The binder, a single-domain antibody (nanobody), covers a mostly greasy surface made by two helices of the target and the loop leading into the first of them. The target is the energy transducer TonB from Acidocella, possibly only one domain of it; TonB proteins pass energy from the inner membrane of Gram-negative bacteria to transporters in the outer membrane. Every structure and every binding outcome described here comes from computation, and none has been measured at the bench. Residues are numbered sequentially along each chain as shown, so the binder's numbers do not follow an antibody numbering scheme.

Target sequence: MNNMSYGTPAPPVPQAHRAMNLSLPMSDAQAVNAPELTIKGNIGADWNAALSKWVNDHKYYPEAAAAQGQQGSVQVEFTVDRQGNVTGLHMLSSSGSPFLDQAWMGMFADNQLPPFPPGTKDSHITVDATMHYEIVP

Starting binder sequence: EVQLVESGGGLVQPGGSLRLSCAASGGLSSSDVMGWFRQAPGKEREFVAAILLRDRSTAYADSVKGRFTISADNSKNTAYLQMNSLKPEDTAVYYCAKERGRRFADWGQGTLVTVSS

Modelled complex:
Amino acid sequence: MNNMSYGTPAPPVPQAHRAMNLSLPMSDAQAVNAPELTIKGNIGADWNAALSKWVNDHKYYPEAAAAQGQQGSVQVEFTVDRQGNVTGLHMLSSSGSPFLDQAWMGMFADNQLPPFPPGTKDSHITVDATMHYEIVP
Amino acid sequence: EVQLVESGGGLVQPGGSLRLSCAASGGLSSSDVMGWFRQAPGKEREFVAAILLRDRSTAYADSVKGRFTISADNSKNTAYLQMNSLKPEDTAVYYCAKERGRRFADWGQGTLVTVSS
Repeated sequence: MNNMSYGTPAPPVPQAHRAMNLSLPMSDAQAVNAPELTIKGNIGADWNAALSKWVNDHKYYPEAAAAQGQQGSVQVEFTVDRQGNVTGLHMLSSSGSPFLDQAWMGMFADNQLPPFPPGTKDSHITVDATMHYEIVP
Repeated sequence: EVQLVESGGGLVQPGGSLRLSCAASGGLSSSDVMGWFRQAPGKEREFVAAILLRDRSTAYADSVKGRFTISADNSKNTAYLQMNSLKPEDTAVYYCAKERGRRFADWGQGTLVTVSS
């Protein structure tokens, strides 16, 4: 299934007519989301790559925000333990959109991140994570 | 998984009002986003409105702003869509949906709204 579809695993909505829905922001403008991660602590580059891949695999542009043309940047800070559990999650900067803020915060609050590689000495790592949500005409 | 059941659809004259309800069996949490979508014959499904239950923030499609209002009652696990100043172009099957993870994933069966003289 493509990542932009709604309703999964719901039965496919009939698409007997390919009517162009040019009023949808996502169909005419590109919704772009680009994360930046700052990892504070002694941990190997393998974890940095795993976290970056995880973030890129889980990130998304909330449809309610996209439909409203909402843009902005959300910055959060959190702590990760050896098993990938997140604690201390809090917002450092709001996008001005509750939908964008909730999407970024919820991504970390509701999931377990990659575990630390063997041999990592720090028991906890602090991450500052920023998501830039933009609509490119 | 939650079951969503819409009600309140029907036939109404242009300029009239209807209130749609969406009951969520299995409950709603403060982190949920509830939405309304619609699909007119021969058209793709389109976004209508959404509400973030935590703080009641709302979003609307431009075509319904100022005429439609989304709301929710957490004690009844129900979302609502108040539709005022209805136009024939609002005729569609209206679907309630709940966001789960990255997308709206739980869907109701739909309720038909017909705006006609």

In the starting model, the target offers Ala64, Ala67 and Gln68 on one helix and Pro98, Phe99 and Gln102 on the other, with Glu63 and Tyr60 near the start of the first. The binder's Val33, Leu52, Ser57 and Ala59 gather around the target's Phe99, and its framework residue Phe47 rests on Ala64 and Ala67. Framework Phe37 lies against Glu63, and the backbone of the binder's Tyr60 hydrogen-bonds to Gln68. In CDR3, the binder's Arg102 reaches the target's Tyr60 and the backbone of Asp57. This starting binder is the first working design, and each round changes one residue of whichever design is then the working one.

The first round makes the mutation arginine 54 to glycine. Arg54 sits in CDR2, where its side chain hydrogen-bonds to the target's Gln102. Arginine 54 to glycine is likely a wash, and the working design stays as it is. Gly54 keeps no steady contact with the target, and the modelled pose shifts. The lost hydrogen bond is perhaps worth little because it lies in a polar spot where water can take its place.

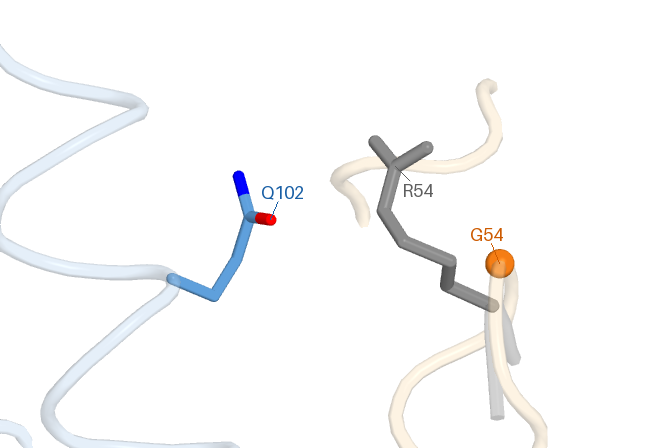
Arginine 54 to glycine, with the old side chain in gray, the new residue in orange and the target's Gln102 in blue. In every panel, a dashed line is a polar contact in that particular model; the discussion ignores those that don't recur across predictions.

The next mutation is alanine 50 to lysine. Ala50, at the start of CDR2, only grazes the target's Ala64 and Phe99. Predicted affinity class for alanine 50 to lysine: severely compromised. The mutation is dropped. The model finds no reliable placement for this variant, so there are no new contacts to read. A likely reason is that a long, charged side chain does not suit a tight spot beside alanine and phenylalanine.

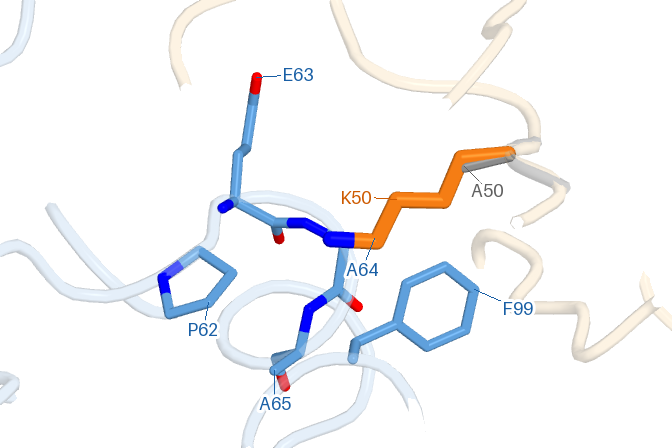
Alanine 50 to lysine, laid onto the earlier design's pose, near the target's Pro62, Glu63, Ala64, Ala65 and Phe99.

Serine 57 to alanine follows. Ser57, also in CDR2, lies against the target's Pro98 and Phe99. If this binder is edited by serine 57 to alanine, it is predicted to bind the target about as strongly, so the working design is unchanged. Ala57 still touches Pro98 but loses Phe99 as the pose shifts. The serine hydroxyl makes no hydrogen bond to the target in the model, which may be why removing it costs so little.

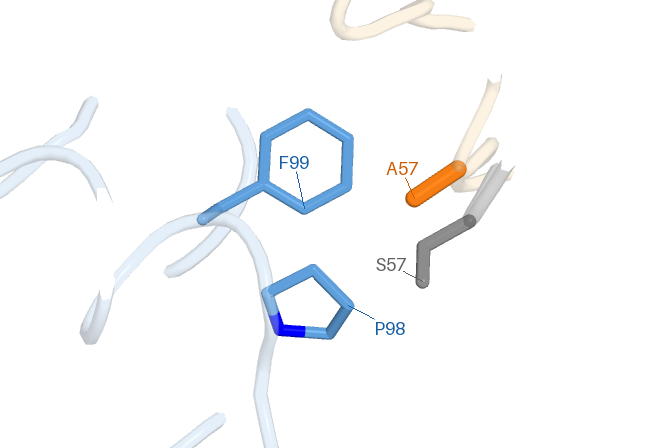
Serine 57 to alanine, beside the target's Pro98 and Phe99.

Position 50 returns with alanine 50 to tyrosine. The residue being replaced is the same small alanine, lightly touching Ala64 and Phe99 of the target. Alanine 50 to tyrosine is likely a severe setback, and it is not carried forward. Once more the modelled complex has no dependable pose. Tyrosine is uncharged, so charge cannot be the whole problem at this position; size, which tyrosine and lysine share, is the simpler inference.

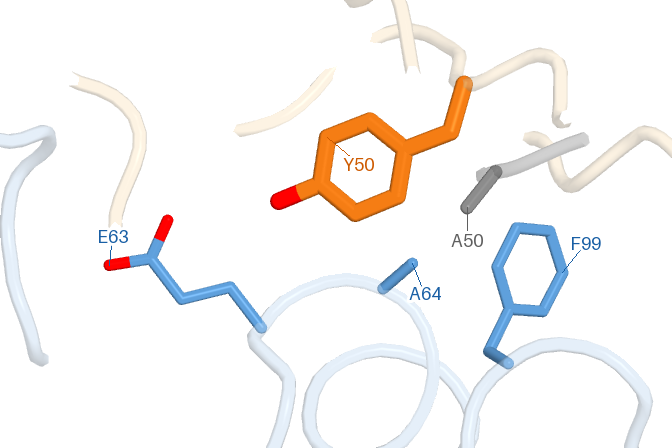
Alanine 50 to tyrosine, near the target's Glu63, Ala64 and Phe99.

Leucine 52 to glutamate moves to a central CDR2 residue. Leu52 rests on the target's Pro98, Phe99 and Gln102. Predicted affinity class for leucine 52 to glutamate: severely compromised. The working design keeps its leucine. The variant's binding mode cannot be modelled with confidence. Glutamate probably fails here because it would bring a negative charge to a largely nonpolar contact with proline and phenylalanine.

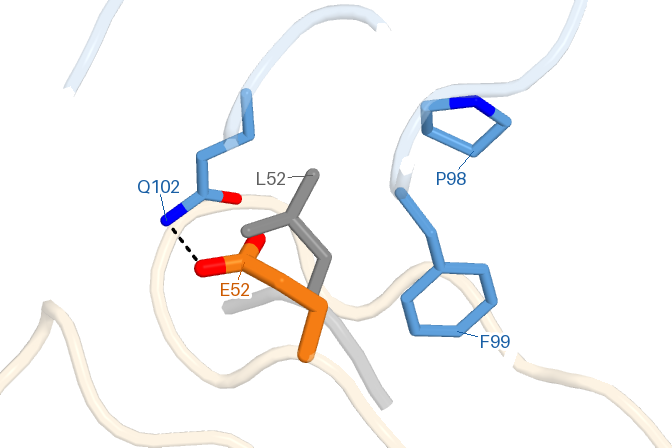
Leucine 52 to glutamate, facing the target's Pro98, Phe99 and Gln102.

At the same position, the next mutation is leucine 52 to tryptophan, which replaces the side chain that meets Pro98, Phe99 and Gln102 with a large aromatic one. If this binder is edited by leucine 52 to tryptophan, it is predicted to bind the target far less strongly, and the mutation is set aside. No trustworthy arrangement of the two proteins emerges. Tryptophan is greasy enough for the patch, so its bulk is the likelier fault.

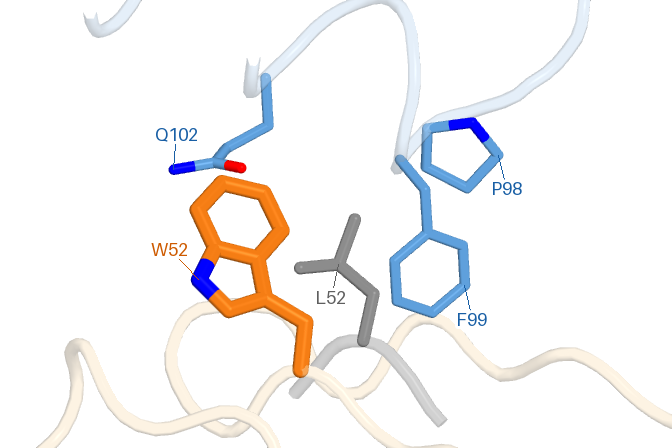
Leucine 52 to tryptophan, facing the target's Pro98, Phe99 and Gln102.

Leucine 52 to arginine tests a long, positively charged side chain in place of the same leucine and its contacts with Pro98, Phe99 and Gln102. Leucine 52 to arginine is likely a severe setback, and the working design stands. The prediction again leaves the binder without a well-defined position on the target. Both charge and length may count against arginine; since glutamate fares just as badly, the sign of the charge does not seem to matter.

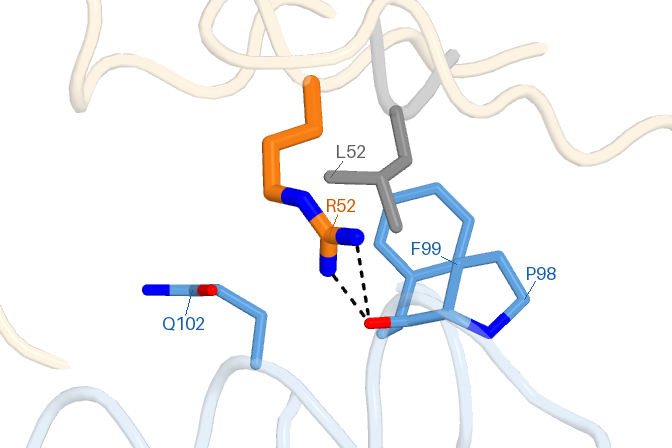
Leucine 52 to arginine, facing the target's Pro98, Phe99 and Gln102.

Phenylalanine 104 to tyrosine shifts attention to CDR3. Phe104 makes only slight contact with the target's Glu63. Predicted affinity class for phenylalanine 104 to tyrosine: greatly improved. This mutation is carried forward, and the binder with Tyr104 becomes the working design. The pose shifts, and Tyr104 now lies against the target's Ser23, while the backbone of its neighbor Ala105 pairs with that of Leu22. Arg103 takes over from Arg102 the hydrogen bond to the backbone of Asp57 and the contact with the target's Tyr60. Tyrosine keeps the aromatic ring and adds a hydroxyl, which probably makes it more at ease than phenylalanine at a partly polar edge.

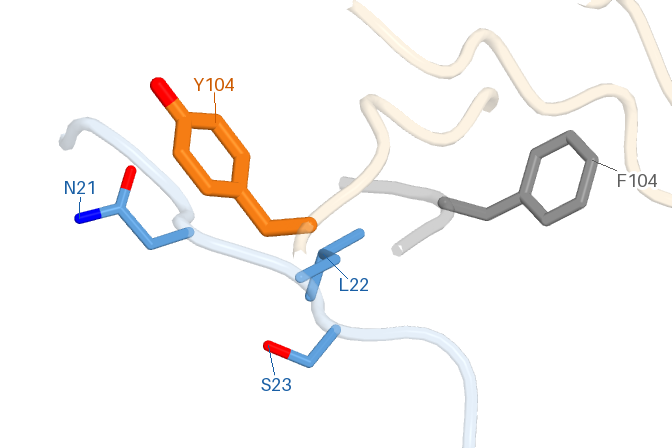
Phenylalanine 104 to tyrosine, with the old binder laid onto the new pose, near the target's Asn21, Leu22 and Ser23.

The following round makes glycine 101 to phenylalanine in this new working design. Gly101, in CDR3, passes close to the target's Gly106, Met107, Asp110 and Asn111 with only faint contact. If this binder is edited by glycine 101 to phenylalanine, it is predicted to bind the target less strongly, so glycine stays. Phe101 does gain contact with Met107, Asp110 and Asn111, and the backbone of Arg100 hydrogen-bonds to the target's Tyr60. In exchange, the pose shifts and the contacts with Ser23 and Leu22 are lost. The large ring probably needs more room than the loop has there.

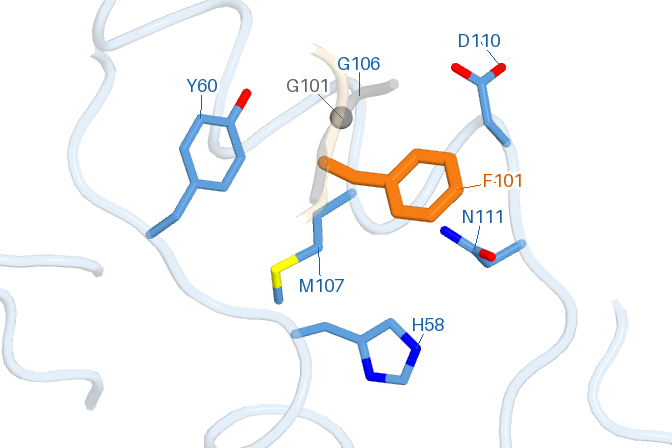
Glycine 101 to phenylalanine, with the old binder laid onto the new pose, near the target's His58, Tyr60, Gly106, Met107, Asp110 and Asn111.

Glycine 101 to serine tries a far smaller side chain at the same place, near Gly106, Met107, Asp110 and Asn111. Glycine 101 to serine is likely a setback, and it is not kept. Ser101 lies lightly near His58, Tyr60, Met107 and Asn111, and the side chain of the binder's Glu99 gains a hydrogen bond to the backbone of Glu63. Tyr104 and Ala105 lose their contacts with Ser23 and Leu22. As serine is small, bulk alone does not account for the result; the loop may depend on the freedom that only glycine has.

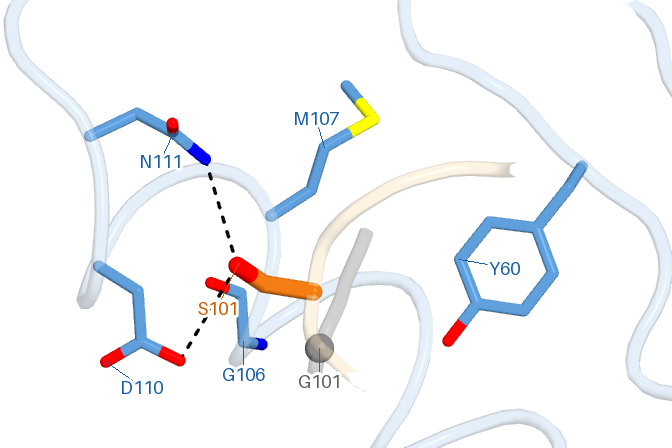
Glycine 101 to serine, with the old binder laid onto the new pose, near the target's Tyr60, Gly106, Met107, Asp110 and Asn111.

Serine 57 to lysine goes back to CDR2, where Ser57 still rests on Pro98 and Phe99. Predicted affinity class for serine 57 to lysine: compromised. The working design is unchanged. Lys57 touches the same two target residues, but in the shifted pose Arg103 loses its hydrogen bond to the backbone of Asp57, and Ala105 loses its pairing with Leu22. A charged side chain is probably a poor match for proline and phenylalanine, even where it can reach them.

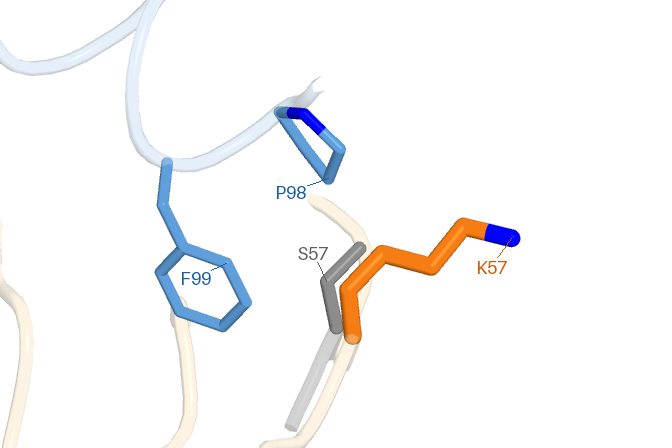
Serine 57 to lysine, beside the target's Pro98 and Phe99.

Arginine 102 to phenylalanine returns to CDR3. In the working design Arg102 has only slight contact with the target's Tyr60 and Asn111, its earlier role having passed to Arg103. If this binder is edited by arginine 102 to phenylalanine, it is predicted to bind the target about as strongly, and the arginine is retained. Phe102 grazes the same two residues. The pose shifts, and the contacts with Ser23 and Leu22 disappear without a visible penalty. A side chain that touches so little probably has little influence on binding.

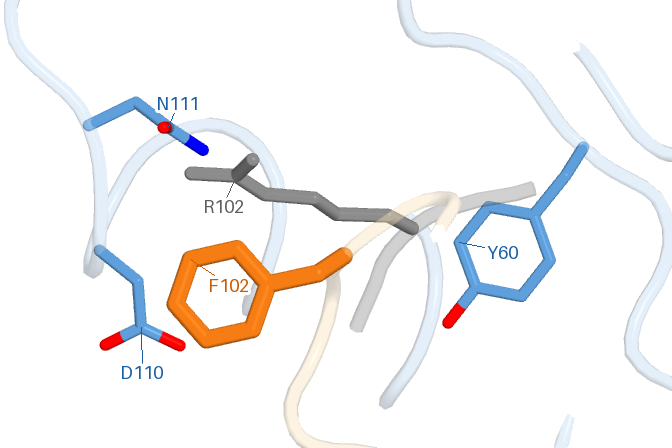
Arginine 102 to phenylalanine, near the target's Tyr60, Asp110 and Asn111.

Isoleucine 51 to phenylalanine alters a CDR2 residue that only just reaches the target's Phe99. Isoleucine 51 to phenylalanine is likely a setback, and the working design keeps Ile51. Phe51 has the same faint contact with Phe99, while the contacts with Ser23 and Leu22 are lost as the pose shifts. Those losses do not explain the result, since the previous mutation shows them too. The larger ring may instead disturb the binder's own packing.

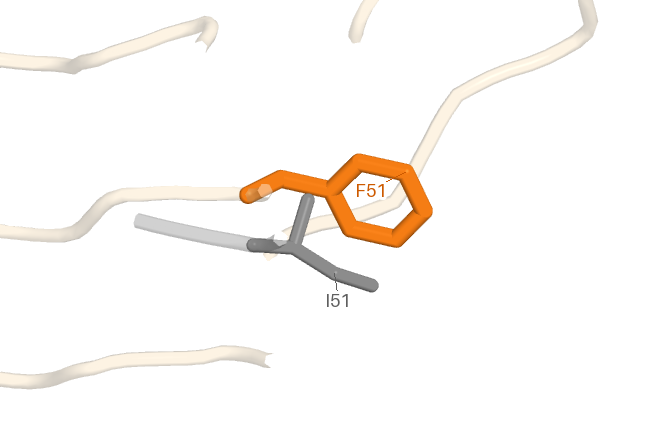
Isoleucine 51 to phenylalanine, at a spot where no target residue is close enough to be drawn.

Leucine 52 to glutamine puts a polar but uncharged side chain where Leu52 meets Pro98, Phe99 and Gln102. Predicted affinity class for leucine 52 to glutamine: severely compromised. It is not carried forward. Unlike the earlier changes here, this one gives a readable pose: Gln52 hydrogen-bonds to Gln102 and to the backbone of Pro98, and still touches Phe99. Arg54 loses its hydrogen bond to Gln102, and the contacts with Ser23 and Leu22 go as well. The new hydrogen bonds probably do not repay the cost of burying a polar group against a greasy surface.

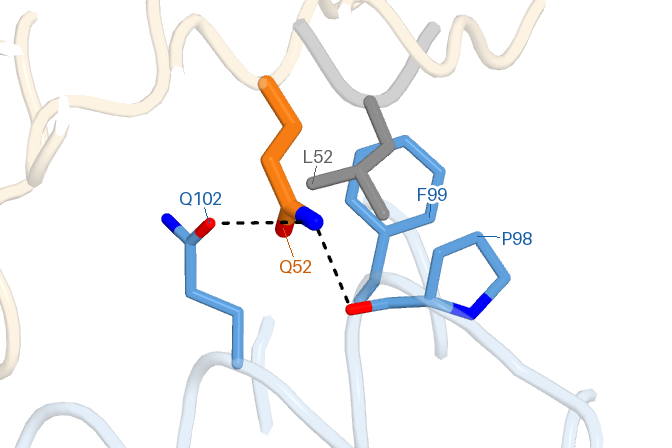
Leucine 52 to glutamine, facing the target's Pro98, Phe99 and Gln102.

Leucine 52 to methionine is the mildest exchange at this position, one nonpolar side chain for another, over the same three target residues. If this binder is edited by leucine 52 to methionine, it is predicted to bind the target less strongly, and leucine remains. Met52 keeps all three contacts, and Arg100 even gains a salt bridge with the target's Asp110, although the contacts with Ser23 and Leu22 are lost. The contacts do not clearly explain the drop; methionine's longer, more flexible chain may simply fit less well.

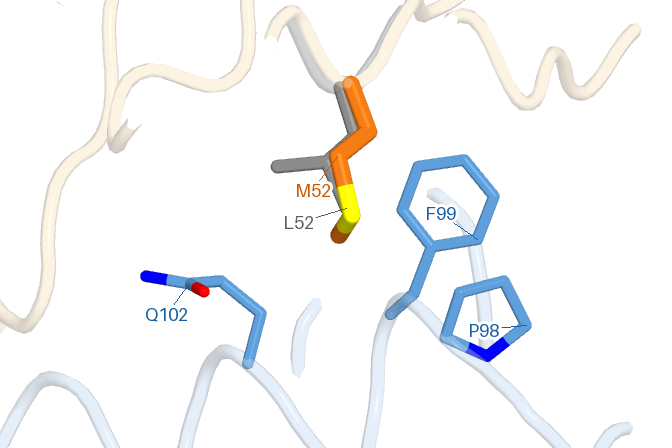
Leucine 52 to methionine, facing the target's Pro98, Phe99 and Gln102.

Arginine 103 to proline removes the CDR3 side chain that hydrogen-bonds to the backbone of Asp57 and lies against Asp57 and Tyr60 of the target. Arginine 103 to proline is likely an improvement. It is carried forward, so the working design now has both Pro103 and Tyr104. Pro103 still touches Tyr60, and Arg100 forms a salt bridge with Asp110. The hydrogen bond to Asp57 is gone, as are the contacts with Ser23 and Leu22. Proline is rigid, which may help to hold the loop in a shape that binds.

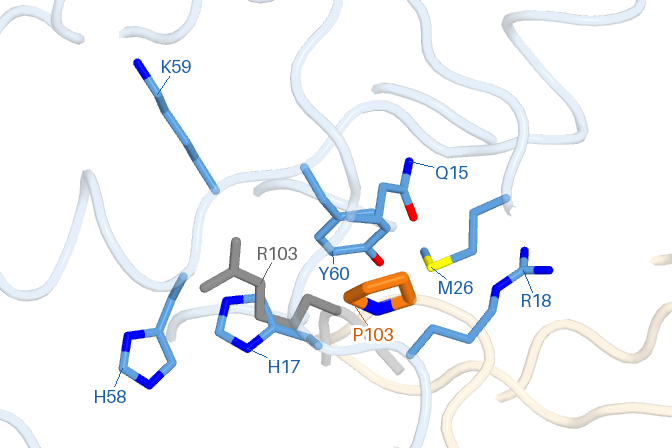
Arginine 103 to proline, near the target's Gln15, His17, Arg18, Met26, His58, Lys59 and Tyr60.

Serine 57 to alanine is now tried in the new working design, where Ser57 again lies on Pro98 and Phe99. Predicted affinity class for serine 57 to alanine: essentially unaltered. Serine is kept. Ala57 holds both target contacts, and Arg100 moves into closer contact with Asp110. As before, the hydroxyl appears to contribute little to binding.

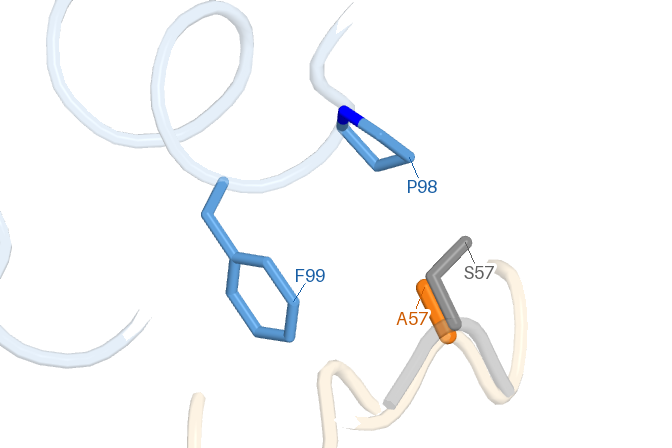
Serine 57 to alanine in the later working design, beside the target's Pro98 and Phe99.

Glycine 101 to isoleucine places a branched, greasy side chain where Gly101 lightly touches Tyr60, Gly106, Met107 and Asn111. If this binder is edited by glycine 101 to isoleucine, it is predicted to bind the target far less strongly, and the mutation is rejected. Ile101 has only faint contact with His58, Tyr60, Met107 and Asn111, and Glu99 loses its hydrogen bond to Tyr60. A stiff, branched residue is probably a poor substitute for glycine in this loop.

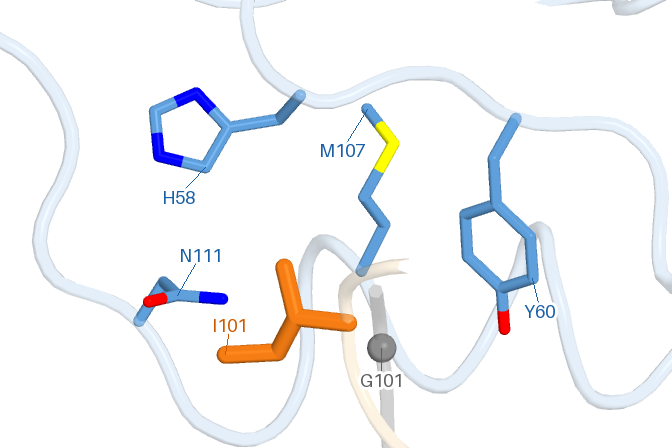
Glycine 101 to isoleucine, with the old binder laid onto the new pose, near the target's His58, Tyr60, Met107 and Asn111.

The best design overall is therefore the starting binder with arginine 103 changed to proline and phenylalanine 104 to tyrosine. It is predicted to bind far more strongly than the start, through an interface modelled with confidence.

Final binder sequence: EVQLVESGGGLVQPGGSLRLSCAASGGLSSSDVMGWFRQAPGKEREFVAAILLRDRSTAYADSVKGRFTISADNSKNTAYLQMNSLKPEDTAVYYCAKERGRPYADWGQGTLVTVSS

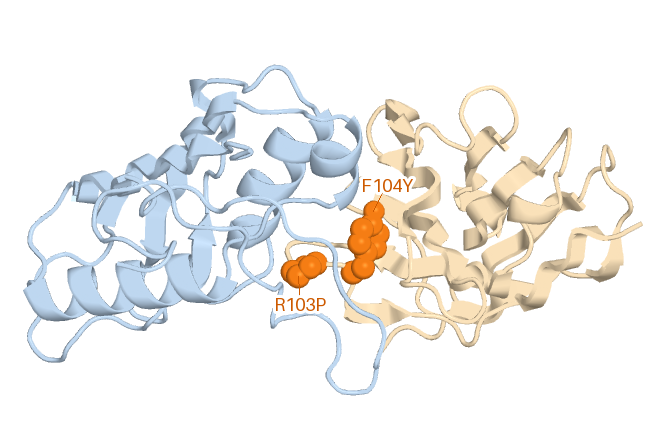
The whole final complex, with the target in pale blue, the binder in pale orange and the side chains that differ from the start as orange spheres.

What this target wants, as far as the predictions go, is a compact, greasy CDR2 set against Pro98 and Phe99. Position 52 carries much of that contact and favors leucine: charged, polar and very bulky replacements all look severely damaging, and even methionine looks worse. Position 50 favors a residue as small as alanine, since both larger side chains tried there fail. Position 57 accepts serine or alanine equally but not lysine, and position 51 favors isoleucine over phenylalanine. Val33, Phe47 and Ala59 add to the same nonpolar contact in the model, though none of them has been varied.

In CDR3, the predictions favor glycine at 101, where a small, an aromatic and a branched side chain all lose ground, and tyrosine at 104 and proline at 103. The benefit of Tyr104 should not be pinned on its contact with Ser23, because the final design does without that contact. Nor does the salt bridge from Arg100 to Asp110 guarantee a gain, as it also appears with the weaker methionine at 52. Positions 54 and 102 look permissive in the single exchange tried at each, which makes them reasonable places to adjust other properties.

The things to avoid are charge or extra bulk against the Pro98 and Phe99 patch, any side chain at 101, and the assumption that one more hydrogen bond or contact must mean tighter binding. Glutamine at 52 and phenylalanine at 101 both add contacts, and both are predicted to bind less well.